The target was an anti-sigma factor antagonist from Streptomyces.

Target sequence: MEEGQYYPRLDGPRRAAGGTTVLELRGDLDILAVSVLSDRLDEFTGAQGADLVIDLRAVTFIDCAGLSLLSRARHRTRQRGGRLRLTGVVAGGSVARLLRMTGLRGDFETVPEEAGSEDALAADGADRDGLPAGADDIAVA

Starting minibinder sequence: SSEKEFKEIIEVLKELGEQLIKLIKITKNPDFKEDIKFTLRDVFKNVLKKQKLDEEQIKEVKELFREFMKELEKQ

Folding the sequences together gives this model.
Amino acid sequence: MEEGQYYPRLDGPRRAAGGTTVLELRGDLDILAVSVLSDRLDEFTGAQGADLVIDLRAVTFIDCAGLSLLSRARHRTRQRGGRLRLTGVVAGGSVARLLRMTGLRGDFETVPEEAGSEDALAADGADRDGLPAGADDIAVA
Amino acid sequence: SSEKEFKEIIEVLKELGEQLIKLIKITKNPDFKEDIKFTLRDVFKNVLKKQKLDEEQIKEVKELFREFMKELEKQ
């Protein structure tokens, strides 16, 4: 096993709420990451209509080779009618800076780290009882 | 944009171009080669659209893009 904490890895898939597939990237996203992760990422981004979140919390470093890996993933997903989002983009971190400086920050949808939190999973459907069926049909004149 | 912000943008664009040239030279997958070229185009397009650049700054960014794109197309 050649896996240290900086060796690029892709863990998953993991199913999140709403049927979203989460792929966790780990380690340094650099030229080695392109070599070892591209085929695996292509398996997910090549699916028609894929709903993917790439989790970057465990990414220790990213450079422009790593950026090309993310950009390719976004491009492939969009071409096939899918959706790609990022989570774990730490404010002031390497990924956030690279996205801001390259102008790509707004091109990647991001999910706040709270979106996959335990709180969100526990709350679904439990508190709908305050809303009568057909409440506020809005047609109330 | 401020002169300081523009200098930072230019340095990132130069690093991007250099790193993408290195990457494309070792990339065997033709589909990935095209995505590397697409990445360069996409970044420069976004910088020109989203950063507030004056006329001379725009010219500098476009010249840099042309130089990097010329090199990538050889691959």

All structures and binding effects described here were predicted computationally, and none was measured.

## Variant 1

Val12Trp/Lys50Asn changed a valine in binder helix 1 that rested on target Met101 and a loop lysine that formed a salt bridge with target Asp107. In the model, the pair appeared to leave the binder worse at binding. No reliable pose emerged, and the effects of added bulk and lost charge could not be separated.

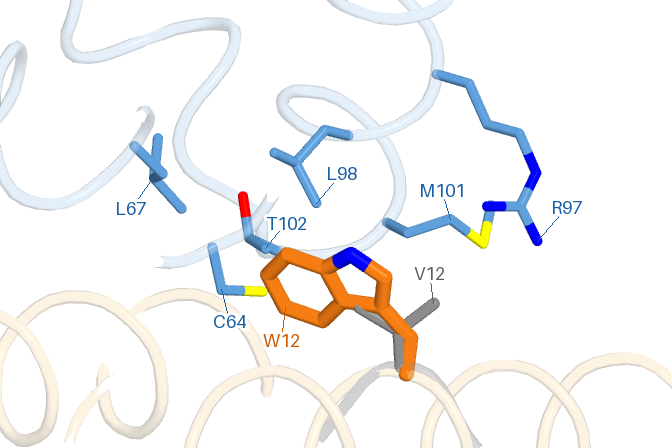
Val12Trp laid onto the earlier pose, with the old side chain gray, the new one orange and target residues, including Leu98 and Met101, blue. The close-ups each come from a single predicted structure, whose polar contacts are dashed; the text counts only contacts that most of the models share.

## Variant 2

Val12Met alone replaced the same valine against target Met101. The predicted result was a large impairment, with no dependable placement of the binder. A compact, branched side chain may have suited this site better than a long, flexible one, although size alone did not explain why the tryptophan variant suffered less.

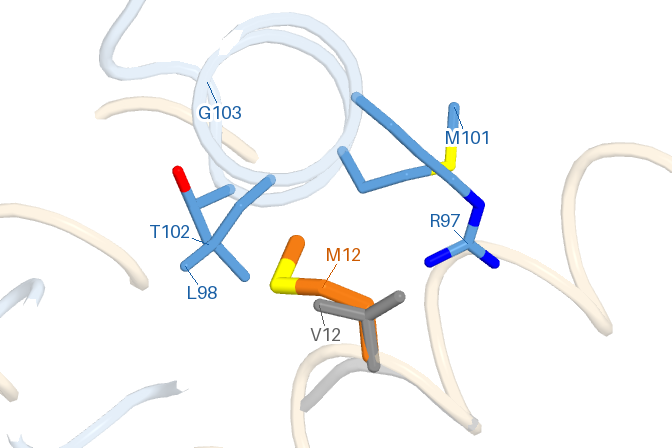
Val12Met laid onto the earlier pose, near target Leu98, Met101 and Thr102.

## Variant 3

Lys50Ser removed the binder loop charge that paired with target Asp107. Its computed effect was to lower affinity. The pose was uncertain, but serine, like asparagine, cannot form a salt bridge, suggesting that the starting design benefited from this one.

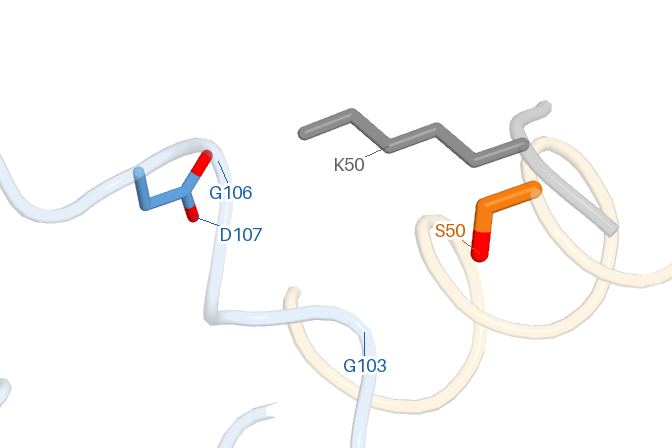
Lys50Ser with target Gly103, Gly106 and Asp107.

## Variant 4

Glu8Thr/Ile26Lys/Phe32Tyr/Phe38Ala spanned binder helices 1 and 2. Glu8 had grazed target Met101, Ile26 had lain against target Ile31, Phe32 against target Val34, Ser38 and Arg72, and Phe38 against target His75. The computed verdict was a greatly impaired binder, without a trustworthy pose. Lost nonpolar packing was a plausible cause, but no change was isolated.

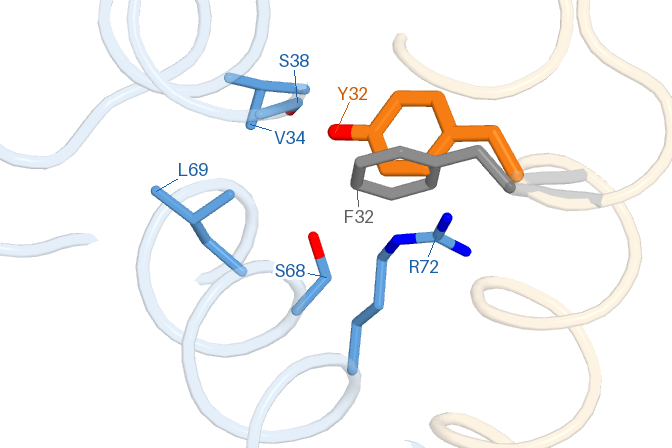
Phe32Tyr laid onto the earlier pose, near target Val34, Ser38 and Arg72.

## Variant 5

Thr39Leu replaced a helix 2 threonine that contacted target Ser68 and hydrogen-bonded to target Ser71. In silico, the change was expected to raise affinity greatly, and this variant became the working design. Leucine kept contact with the serines and also reached target Leu67. Its longer side chain probably covered this part of the target helix more fully. That apparently outweighed losing the Ser71 hydrogen bond, along with binder Asp35 packing on target Arg72, binder Phe38 packing on target His75 and the hydrogen bond from binder Asn46 to target Asp107.

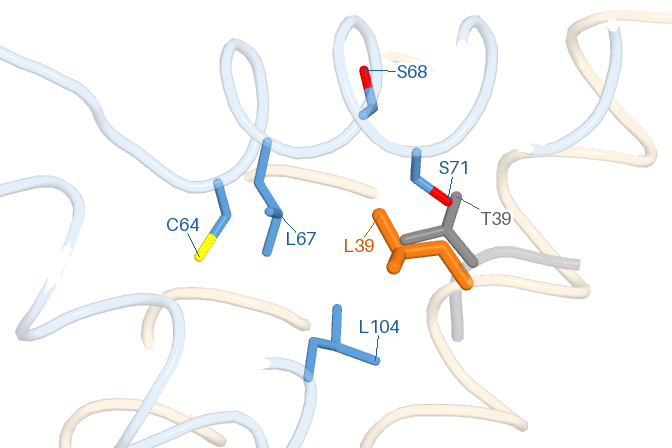
Thr39Leu with target Leu67, Ser68 and Ser71.

## Variant 6

Glu8Trp/Asp31Glu/Phe32Glu/Leu39Lys mainly altered helix 2. Binder Glu8 had brushed target Met101, Asp31 had paired with target Arg72, Phe32 had met target Val34 and Arg72, and Leu39 had covered target Leu67, Ser68 and Ser71. The modelled binder appeared far worse at binding and could not be placed reliably. Putting charges at nonpolar contact sites, including a lysine near target Arg72, may have contributed.

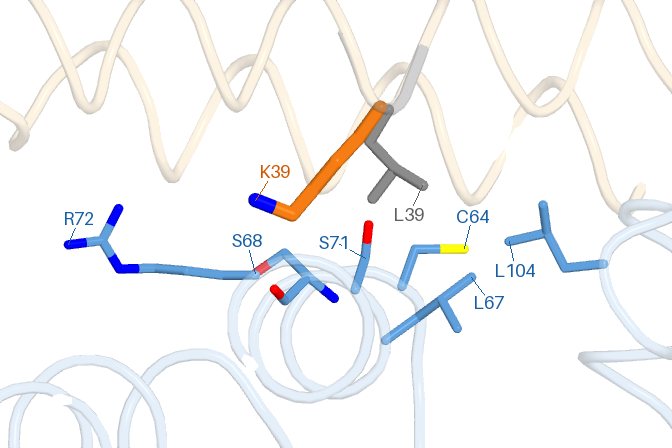
Leu39Lys laid onto the earlier pose, near target Leu67, Ser68, Ser71 and Arg72.

## Variant 7

Ile9Val/Val12Ala/Glu15Gln/Lys22Phe lay within binder helix 1. Val12 had rested on target Met101, while Ile9, Glu15 and Lys22 had only skimmed target Met101, Cys64 and Ile31, respectively. The prediction indicated a severe impairment and left the pose unresolved. Alanine may have been too small to maintain packing on target Met101, although the other changes could also have been responsible.

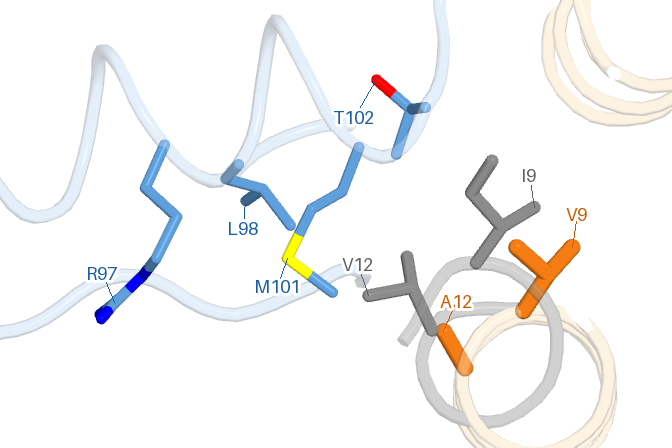
Val12Ala and Ile9Val with target Arg97, Leu98, Met101 and Thr102.

## Variant 8

Val43Leu lengthened a helix 2 side chain seated against target Thr102 and Leu104. Its effect was to lower predicted affinity sharply. Leucine retained only the Thr102 contact. Elsewhere, binder Gln19 lost its packing on target Asp63 and binder Leu20 met target Cys64. The site seemed to require valine's compact shape as well as its nonpolar character.

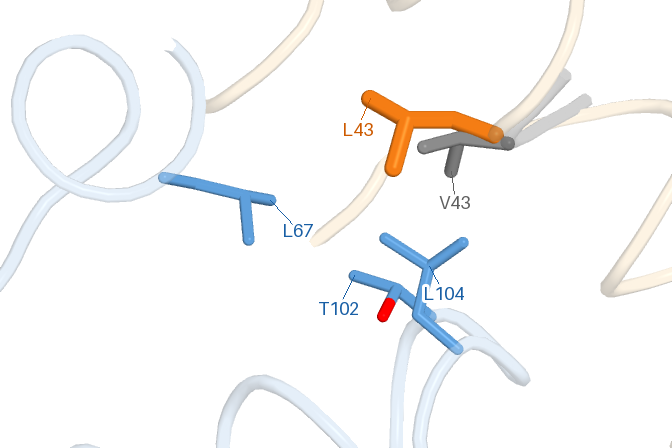
Val43Leu with target Leu67, Thr102 and Leu104.

## Variant 9

Ile9Phe placed an aromatic ring at a helix 1 position in marginal contact with target Met101. The model's verdict was a much poorer binder with no credible pose. So slight an original contact did not explain the loss; the ring may instead have disturbed the binder's own packing.

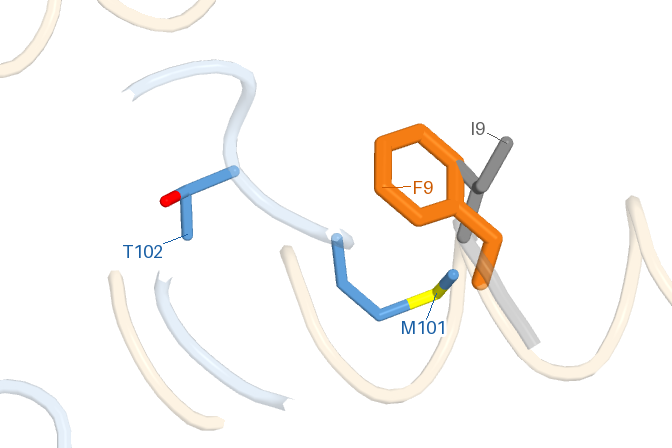
Ile9Phe laid onto the earlier pose, near target Met101 and Thr102.

## Variant 10

Glu8Tyr/Leu16Ile/Lys22Tyr/Val43His changed binder Leu16, which lay on target Cys64, and Val43, which lay on target Thr102 and Leu104. Binder Glu8 and Lys22 had lightly touched target Met101 and Ile31, respectively. In silico, the set was expected to lower affinity greatly. New contacts could not be assigned, but the result was consistent with position 43 tolerating larger residues poorly.

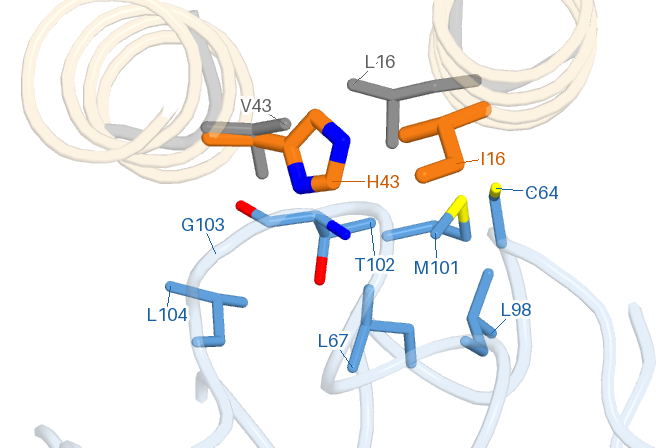
Val43His and Leu16Ile laid onto the earlier pose, near target Cys64, Thr102 and Leu104.

## Variant 11

Gln19His replaced a helix 1 glutamine that packed against target Asp63 and Cys64 and hydrogen-bonded to the backbone of target Cys64 and Ala65. In the model, it appeared to weaken binding. Histidine kept the packing but not the hydrogen bonds, and its rigid ring may have fitted poorly against this stretch of backbone. Regained contacts from binder Asp31, Asp35 and Asn46 to target Arg76, Arg72 and Asp107, respectively, did not compensate.

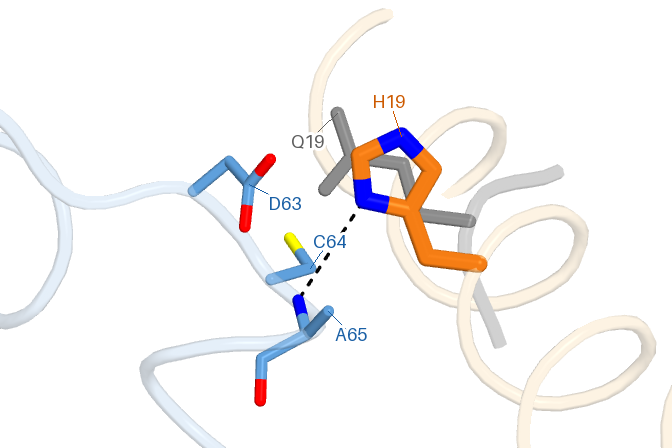
Gln19His with target Asp63, Cys64 and Ala65.

## Variant 12

Gln19His/Phe32Leu/Asn46Leu/Lys50Glu combined that histidine with further changes. Binder Phe32 had contacted target Val34 and Arg72, Asn46 had rested on target Gly103, and Lys50 had hydrogen-bonded to that glycine's backbone. A large impairment was the predicted outcome, and no pose was convincing. The additional changes probably compounded the cost of histidine, perhaps partly by bringing a negative charge near target Asp107.

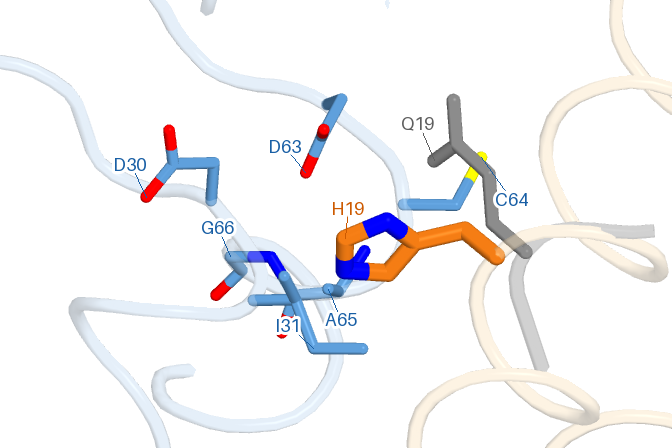
Gln19His laid onto the earlier pose, near target Ile31, Asp63, Cys64 and Ala65.

## Variant 13

Glu8Val/Gln19Arg/Leu23Ser/Val47His replaced binder Gln19, beside target Asp63 to Ala65, and Leu23, which covered target Ile31, Val34 and Ala65. Binder Glu8 and Val47 had grazed target Met101, with Val47 also brushing target Thr102. Together, the changes lowered computed affinity. The binder shifted: Val8 and Arg19 made no lasting contact, Ser23 only skimmed target Ile31 and Ala65, and His47 settled on target Thr102. Binder Leu16 also moved from target Cys64 to Thr102. Loss of the helix 1 contacts at positions 19 and 23 may have allowed this slippage.

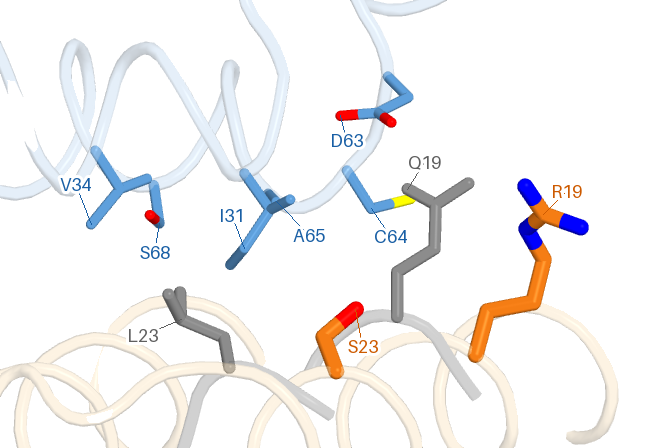
Leu23Ser and Gln19Arg with target Ile31, Val34, Asp63, Cys64 and Ala65.

## Variant 14

Val12Ile/Leu23Glu/Phe32Tyr/Asp35Glu changed binder Val12 on target Met101, Leu23 on target Ile31, Val34 and Ala65, Phe32 on target Val34 and Arg72, and Asp35, which paired with that arginine. The predicted verdict was a severely impaired binder. Ile12 kept its contact, and Glu35 kept the salt bridge while packing on target Arg72 and His75. However, Glu23 traded its packing for a hydrogen bond to target Ser68, Tyr32 lost target Val34, and binder Ile26 lost target Ile31. Uncovering this nonpolar patch was a likely cause.

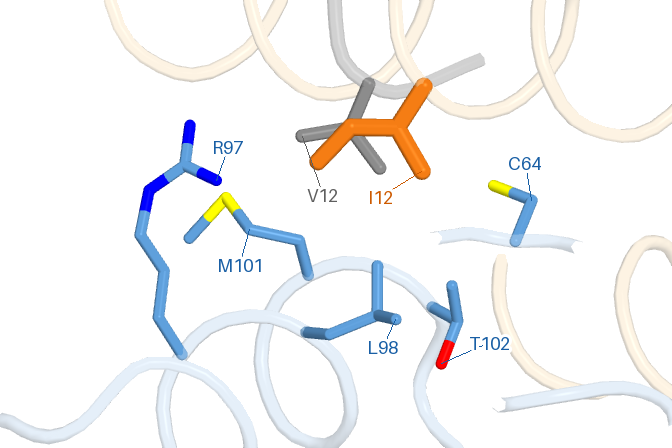
Val12Ile with target Leu98, Met101 and Thr102.

## Variant 15

Gln19Thr/Lys37Leu/Phe38Tyr/Asp42Arg replaced the glutamine bonded to the backbone of target Cys64 and Ala65, together with helix 2 residues that had no persistent target contact. In silico, the set was expected to raise affinity, and it joined Leu39 in the working design. Thr19 packed against target Cys64 and Ala65 without the former hydrogen bonds, Arg42 formed a salt bridge with target Asp107, and Leu37 and Tyr38 remained unengaged. Binder Asn46 also gained a hydrogen bond to the backbone of target Gly103. Reversing the charge opposite Asp107 plausibly helped, but was not tested alone.

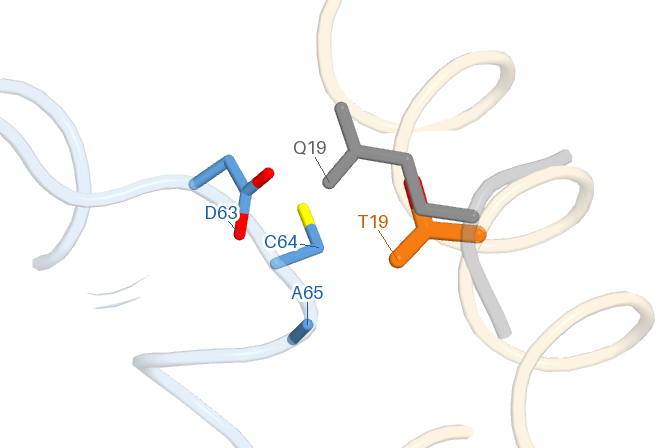
Gln19Thr with target Asp63, Cys64 and Ala65.

## Variant 16

Leu16Trp/Val47Asn changed the helix 1 leucine on target Cys64 and a helix 2 valine at the fringe of target Met101 and Thr102. The modelled binder appeared no better or worse at binding, and the pair was not retained. In a shifted pose, Trp16 spanned target Cys64, Leu98, Met101 and Thr102, and Asn47 hydrogen-bonded to the backbone of target Met101. Binder Val43 lost target Leu104, which may have offset these gains.

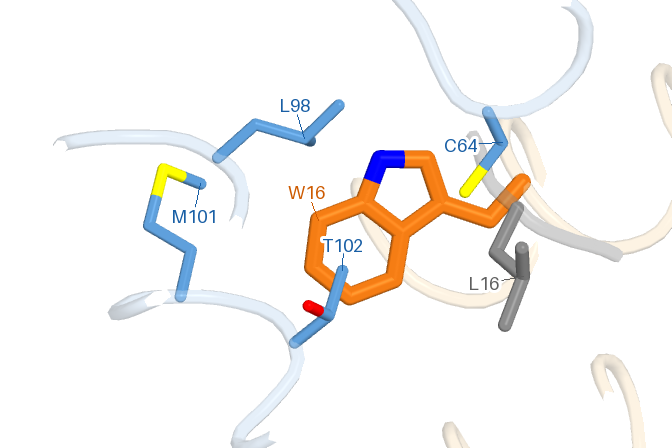
Leu16Trp with target Cys64, Leu98, Met101 and Thr102.

## Variant 17

Leu39Glu/Met69Phe replaced the binder leucine, by then contacting only target Ser68 and Ser71, and a helix 3 methionine without stable target contact. The prediction indicated an improvement, and both changes were kept. Glu39 preserved the packing and hydrogen-bonded to target Ser68, while Phe69 reached target Ala141. Glutamate may have combined leucine's reach with a polar tip suited to serine, although the two changes were not separated.

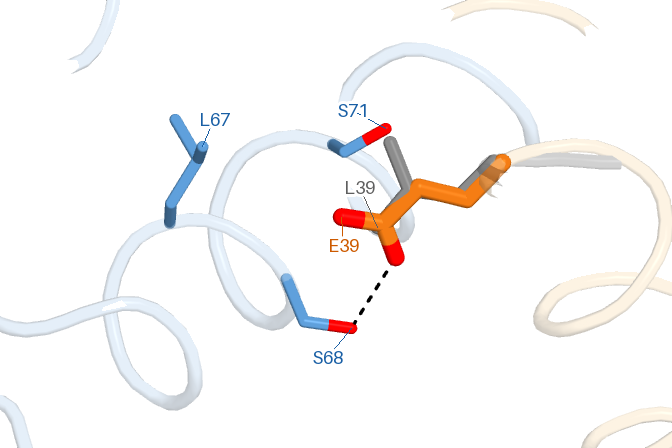
Leu39Glu, with the earlier binder laid onto the new pose, beside target Leu67, Ser68 and Ser71.

## Final design

The best design carried Gln19Thr/Lys37Leu/Phe38Tyr/Thr39Glu/Asp42Arg/Met69Phe. It was predicted to bind far better than the starting design, with a confidently modelled interface.

Final sequence: SSEKEFKEIIEVLKELGETLIKLIKITKNPDFKEDILYELRRVFKNVLKKQKLDEEQIKEVKELFREFFKELEKQ

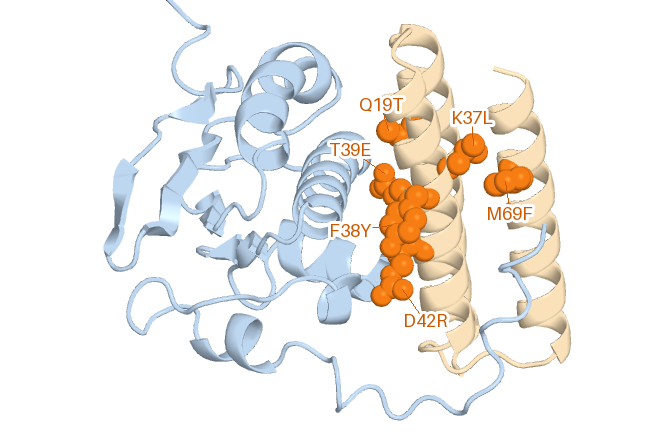
The final complex, with the target pale blue, the binder pale orange and side chains that differ from the start as orange spheres.

## What the predictions favored

On binder helix 1, the predictions favored valine at position 12 against target Met101, a nonpolar residue at 16 against target Cys64, and nonpolar residues at 23 and 26 over the patch around target Ile31. Position 19 accommodated glutamine or threonine beside target Cys64 and Ala65.

On helix 2, the clearest gain came from leucine in place of threonine at position 39, facing target Ser68 and Ser71; glutamate also served there alongside binder Phe69. The favored designs kept Phe32 and Asp35 against target Arg72 and Val43 against target Thr102 and Leu104. A positive charge facing target Asp107 appeared useful, supplied first by binder Lys50 and finally by Arg42. The final model also placed binder Phe44, Leu48, Lys62 and Phe69 against the target's C-terminal loop, although these contacts were not tested individually.

The predictions disfavored methionine at binder position 12, phenylalanine at 9, histidine at 19, leucine at 43 and, in the starting design, serine at 50. Less directly, combined changes argued against polar residues at 23 and 26.